Interviewer: The target is the bacterial toxin CcdB: MAQFDVHRNADPGSRKRYPLLLDVQADILESLGTRVVVPLAEVGERSPTISRLMPVFEVDGRRVAMHTAELAGVARKALGPRVESLAPRRHEIVAALDVIISGA

The starting design is an 81-residue minibinder: SPDDDAEIARLSAEVEVASAAFLEVMKRRPNNGPNMAIYDLQARRVKNAKTKEQKMEALRRFIGFLRLITEALEESERAAQ

The two are predicted to dock like this:
Amino acid sequence: MAQFDVHRNADPGSRKRYPLLLDVQADILESLGTRVVVPLAEVGERSPTISRLMPVFEVDGRRVAMHTAELAGVARKALGPRVESLAPRRHEIVAALDVIISGA
Amino acid sequence: SPDDDAEIARLSAEVEVASAAFLEVMKRRPNNGPNMAIYDLQARRVKNAKTKEQKMEALRRFIGFLRLITEALEESERAAQ
Repeated sequence: MAQFDVHRNADPGSRKRYPLLLDVQADILESLGTRVVVPLAEVGERSPTISRLMPVFEVDGRRVAMHTAELAGVARKALGPRVESLAPRRHEIVAALDVIISGA
Repeated sequence: SPDDDAEIARLSAEVEVASAAFLEVMKRRPNNGPNMAIYDLQARRVKNAKTKEQKMEALRRFIGFLRLITEALEESERAAQ
């Protein structure tokens, strides 16, 4: 379990809307019982505008948007199997989080 | 300067209004810890500002954060209906 890993969402209440969870928590906090994640949702007819706040990635053959404002702390049990790592795109992910932190 | 003091008061009032809206959204959302932590960080930046110029900048960033998150989450809630 590492920063920028993408997991399937194991929470029945949210996994239809948000099938994937992007782990953004620094690895030094791994001993905590929760992870800080950002949900990923498929880009479709009701897709939000692509932006610095909401970058789009291709994960497991699907175009998904990072719903950065939905940043959440989830129990580790809500993290399903690891699908892939978005570490190669870390600069886009950090930039999106920075939009929230800087308010721009 | 008196202009800076007026601007700080104006921005502080905006923060109060935006905070109320943000906190109402947080009350209805589970797993809101990370956004609440960022809220606390922004509030500390305002309290710890050493100059009026830094304080105004911290207040503007706080307003930006509060409005951005509130608007995005309200949009998300409408989309889920």

Where do they meet?

Designer: The binder's second and third helices and a nearby loop cover the target's A69 to G73 and its C-terminal stretch from V99 onward, reaching R17 at one edge. All structures and binding effects here are computed, not measured.

Interviewer: The first step pairs R45K in helix 2 with R61Y in helix 3. R45 grazes the target's I101, and R61 its S102 and G103. Is affinity gained or lost?

Designer: It is predicted to be lost, so the start remains the reference. No reliable pose emerges, and neither mutation can be blamed individually.

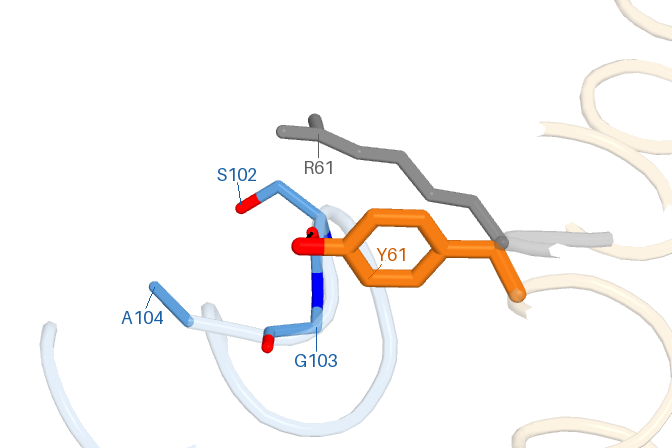
R61Y beside the target's S102, G103 and A104, with the old side chain gray, the new one orange and target residues blue. Dashes in these pictures mark polar contacts in a single prediction; a bond that most other predictions lack is treated as absent in the text.

Interviewer: Next come Q42H and A80Y. Q42, in helix 2, hydrogen-bonds to the target's I101 backbone, while A80, in the tail, skims its R17. Do they compromise binding?

Designer: No, the predicted improvement is large, and this becomes the reference. H42 bonds to the target backbone at both I100 and I101 and rests against S102, while Y80 lies against R17. Either mutation could be responsible.

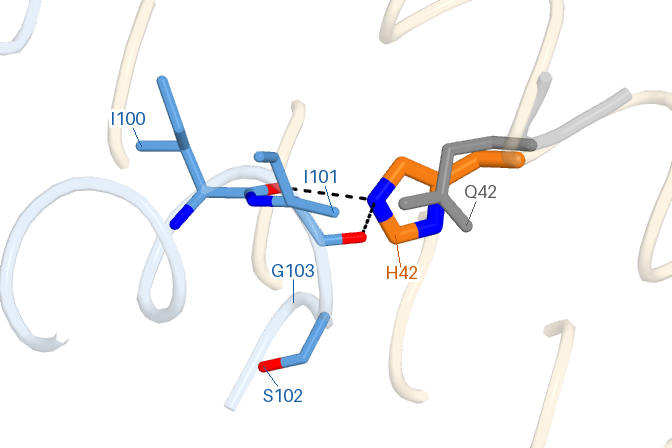
Q42H with the target's I100 to G103.

Interviewer: I38, in helix 2, packs against the target's I100 and I101. Any benefit from I38A?

Designer: None, it's a major predicted liability. Alanine hardly reaches I100, probably leaving a gap over those two hydrophobic residues.

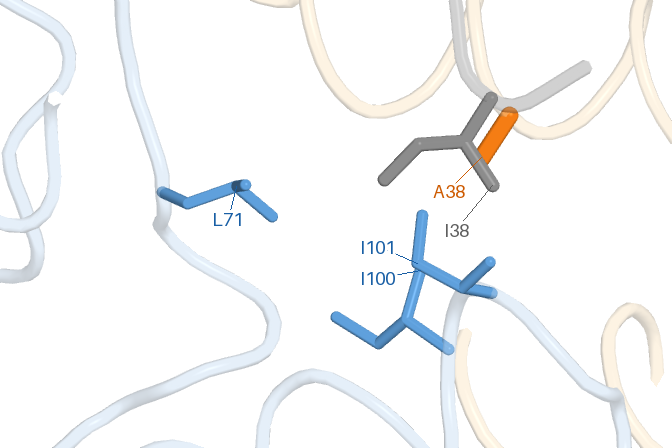
I38A with the target's L71, I100 and I101.

Interviewer: N35, also in helix 2, hydrogen-bonds to the target's A69 backbone. How would you describe the impact of N35L?

Designer: Positive in the model, so it joins the reference. Leucine gives up the bond and settles against the target's L71, suggesting that hydrophobic contact is worth more here.

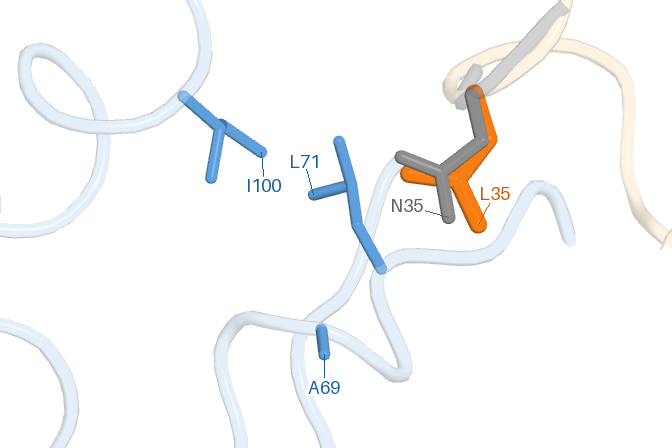
N35L with the target's A69, L71 and I100.

Interviewer: L35N and Y80A together replace the residues touching the target's L71 and R17. Are they likely to strengthen binding?

Designer: No, they are predicted to weaken it. N35 recovers its backbone bond, A80 scarcely meets R17, and the binder's S76 gains a bond to the target's Y18. Lost packing may be the cause, though this step cannot say at which position.

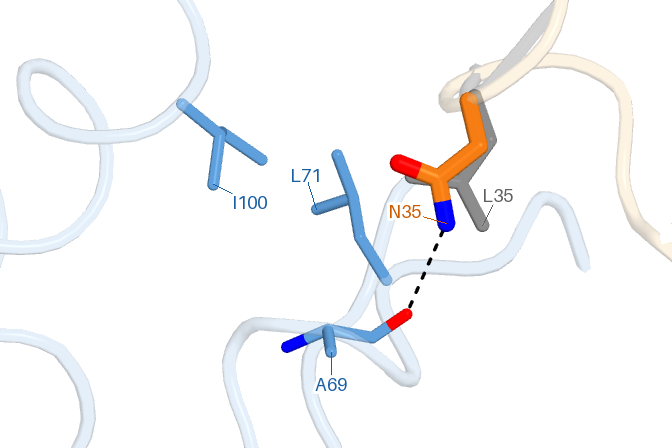
L35N with the target's A69, L71 and I100.

Interviewer: F65, in helix 3, sits against the target's I100. Would F65Q disrupt binding?

Designer: Yes, predicted binding suffers. Glutamine bonds to the target backbone at V99, I100 and G103, but the binder's L35 loses its contact with L71, and I38 and H42 lose theirs with I100. The ring seems to support the surrounding fit in a way extra hydrogen bonds cannot replace.

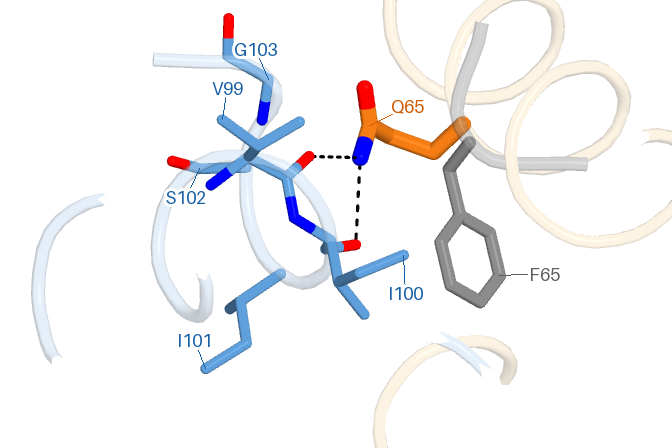
F65Q with the target's V99 to G103.

Interviewer: Y80 leans on the target's R17. Does Y80R gain or lose affinity?

Designer: Neither, predicted affinity is conserved, and Y80 stays. Arginine still packs there despite the neighboring positive charge, perhaps because a chain end can adjust easily.

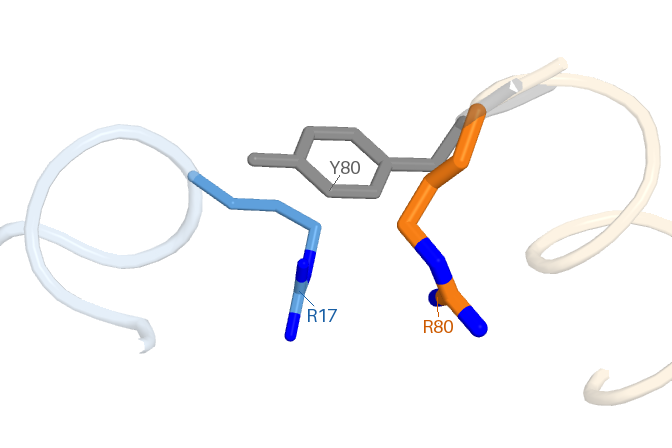
Y80R with the target's R17.

Interviewer: Does Y80A alone, removing the ring from the target's R17, compromise binding?

Designer: No, it matches the reference in the model, although alanine makes little contact. That points to Q42H as the source of the earlier large gain, and to L35N as the cause of the loss when paired with Y80A.

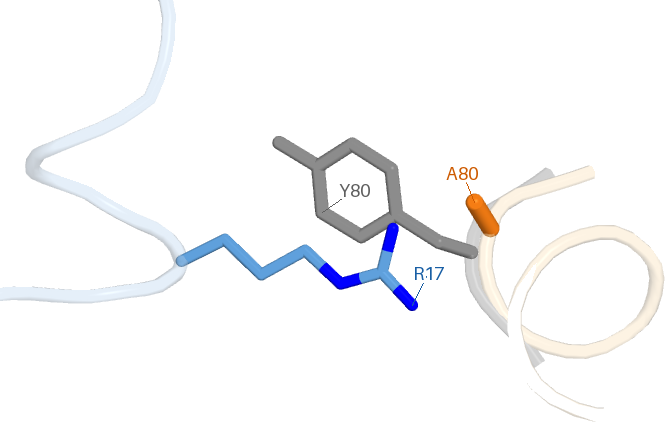
Y80A with the target's R17.

Interviewer: The binder's loop residue R29 forms a salt bridge with the target's E70, and Y80 touches its R17. Any benefit from R29E with Y80T?

Designer: None, the pair is a severe predicted liability, with no dependable pose. Placing a negative charge beside E70 is the likelier cause, given the tolerance at position 80, but this step doesn't isolate it.

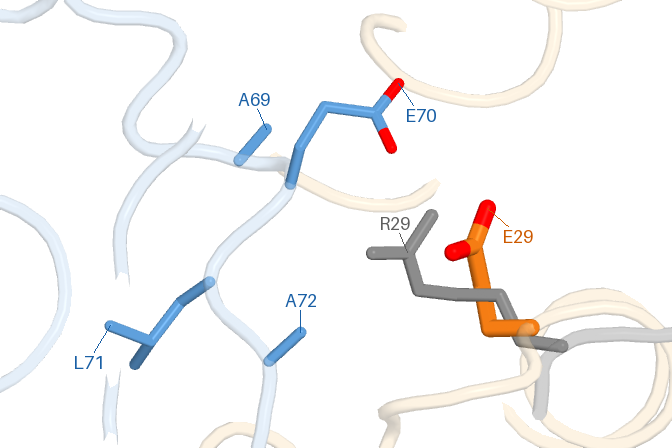
R29E, laid onto the earlier design's pose, with the target's A69 to A72.

Interviewer: In the reference, R61 bonds to the target's S102 backbone and packs against S102 and G103. What is the impact of R61Y alone?

Designer: Strongly negative, by prediction. Tyrosine keeps both packing contacts but loses the hydrogen bond, so filling the space appears insufficient.

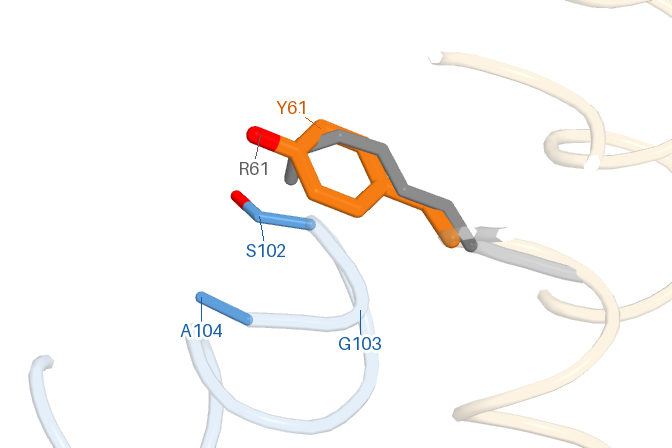
R61Y with the target's S102, G103 and A104.

Interviewer: Is Y80Q, again replacing the ring against the target's R17, likely to strengthen binding?

Designer: No, it's predicted to be neutral. Glutamine keeps the contact and adds a hydrogen bond to R17, which may be too exposed to water to count for much.

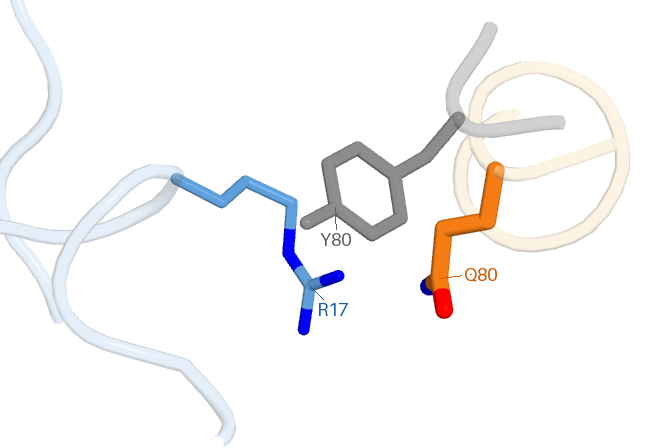
Y80Q with the target's R17.

Interviewer: Would R29L, at the salt bridge with the target's E70, disrupt binding?

Designer: Yes, modelled binding weakens. Leucine only brushes E70 and has no charge to pair with it. Together with the glutamate variant, this suggests that position 29 needs its positive charge.

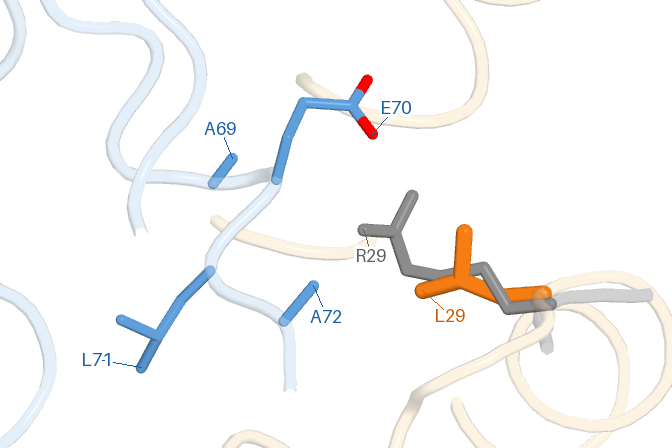
R29L with the target's A69 to A72.

Interviewer: With Y80V, a small branched side chain replaces the ring on the target's R17. Is affinity gained or lost?

Designer: Neither, according to the prediction. Valine makes only glancing contact, further evidence that this edge contributes little through position 80.

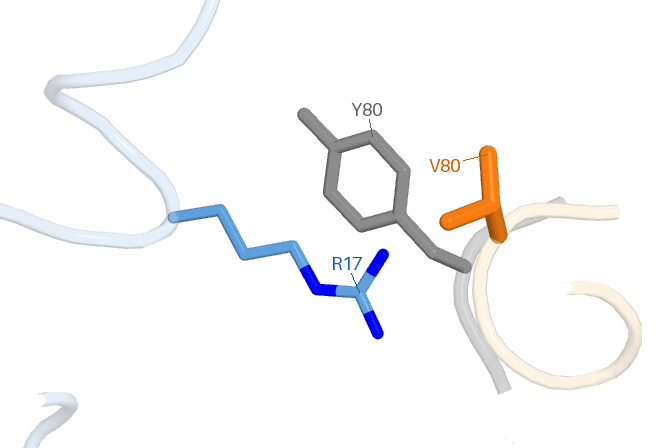
Y80V with the target's R17.

Interviewer: The binder's I69, in helix 3, contacts the target's A69 and I100. Does I69V compromise binding?

Designer: No, the prediction is about level, and the reference keeps I69. Valine lets go of A69 but holds I100, apparently enough in this setting.

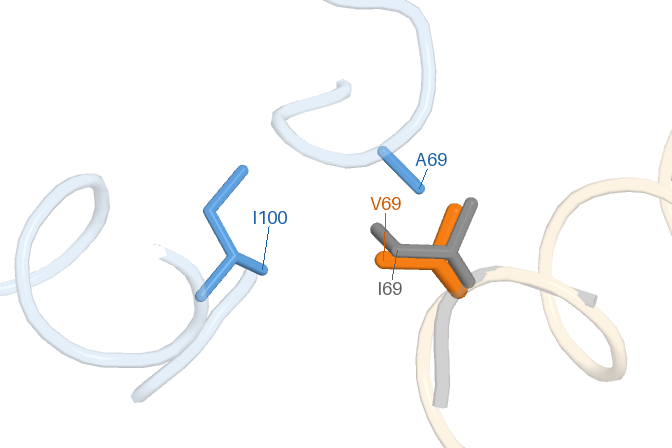
I69V with the target's A69 and I100.

Interviewer: L35 meets the target's L71, and L73, in helix 3, its A69 and E70. Any benefit from L35F with L73V?

Designer: None, predicted binding falls sharply and no convincing pose is found. Phenylalanine may be too bulky at position 35, but the two effects can't be separated.

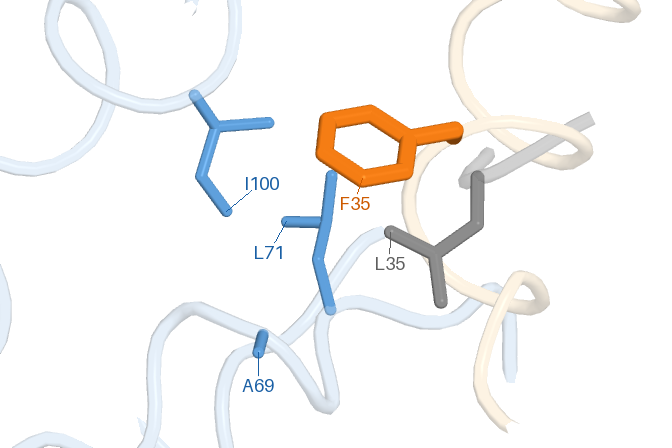
L35F with the target's A69, L71 and I100.

Interviewer: How would you describe the impact of L73T, at that same contact with the target's A69 and E70?

Designer: Negligible in the model, so L73 stays. Threonine makes no lasting target contact, and the binder's I69 loses I100 while its S76 loses a bond to E70. A new bond from the binder's R29 to the target's A69 backbone may compensate. This tolerance casts more suspicion on L35F, without proving it responsible.

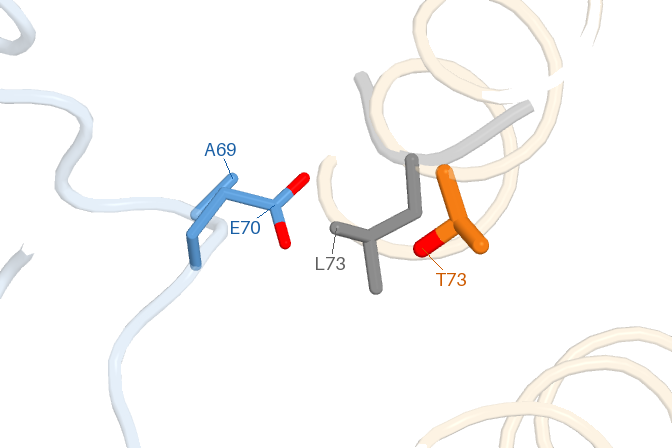
L73T with the target's A69 and E70.

Interviewer: R61 bonds to the target's S102 backbone and touches S102 and G103. Is R61Q likely to strengthen binding?

Designer: No, it's predicted to weaken it greatly. Glutamine keeps only the packing on S102. Like tyrosine, it lacks both the backbone bond and the positive charge, so arginine's long, charged side chain probably suits this spot near the target's C-terminus.

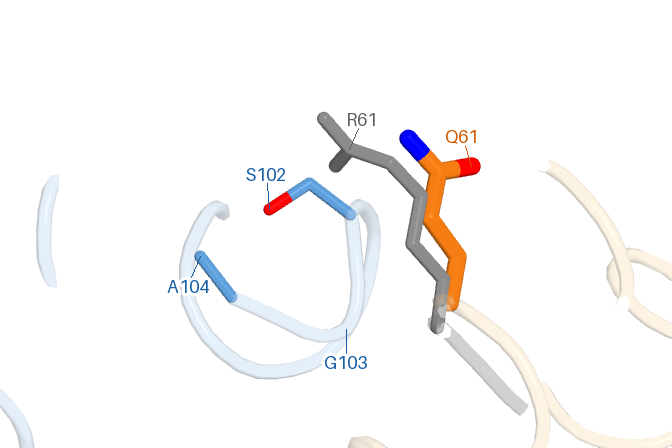
R61Q with the target's S102, G103 and A104.

Interviewer: Which design is best overall?

Designer: The one carrying Q42H, A80Y and N35L, with a confidently modelled interface and far better predicted binding than the start: SPDDDAEIARLSAEVEVASAAFLEVMKRRPNNGPLMAIYDLHARRVKNAKTKEQKMEALRRFIGFLRLITEALEESERAYQ

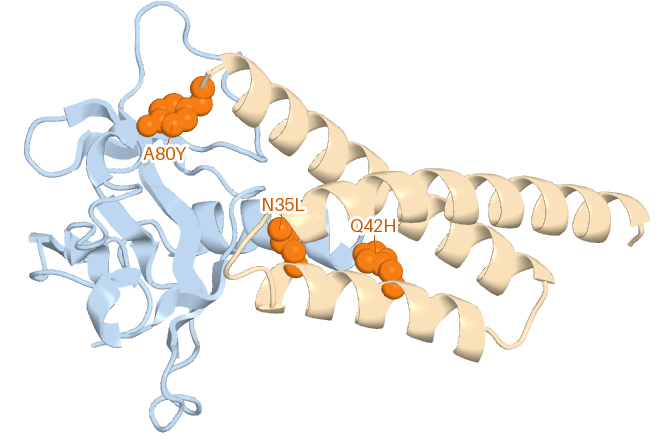
The final complex, with the target pale blue, the binder pale orange and side chains differing from the start as orange spheres.

Interviewer: What does this target want from a binder?

Designer: The predictions favor hydrophobic cover for the target's L71, I100 and I101, supplied by the binder's L35, I38 and F65. Around that core, they favor histidine at 42 and arginine at 61, hydrogen-bonding to the target backbone from I100 to S102, and a positive charge at 29 facing the target's E70. Binder position 80 accepts varied side chains, while 69 tolerates valine and 73 threonine.

They argue against shrinking I38, trading packing at 35 or 65 for polar contacts, and replacing the arginine at 29 or 61. A bulky ring at 35 is also suspect, though that evidence comes only from a paired mutation.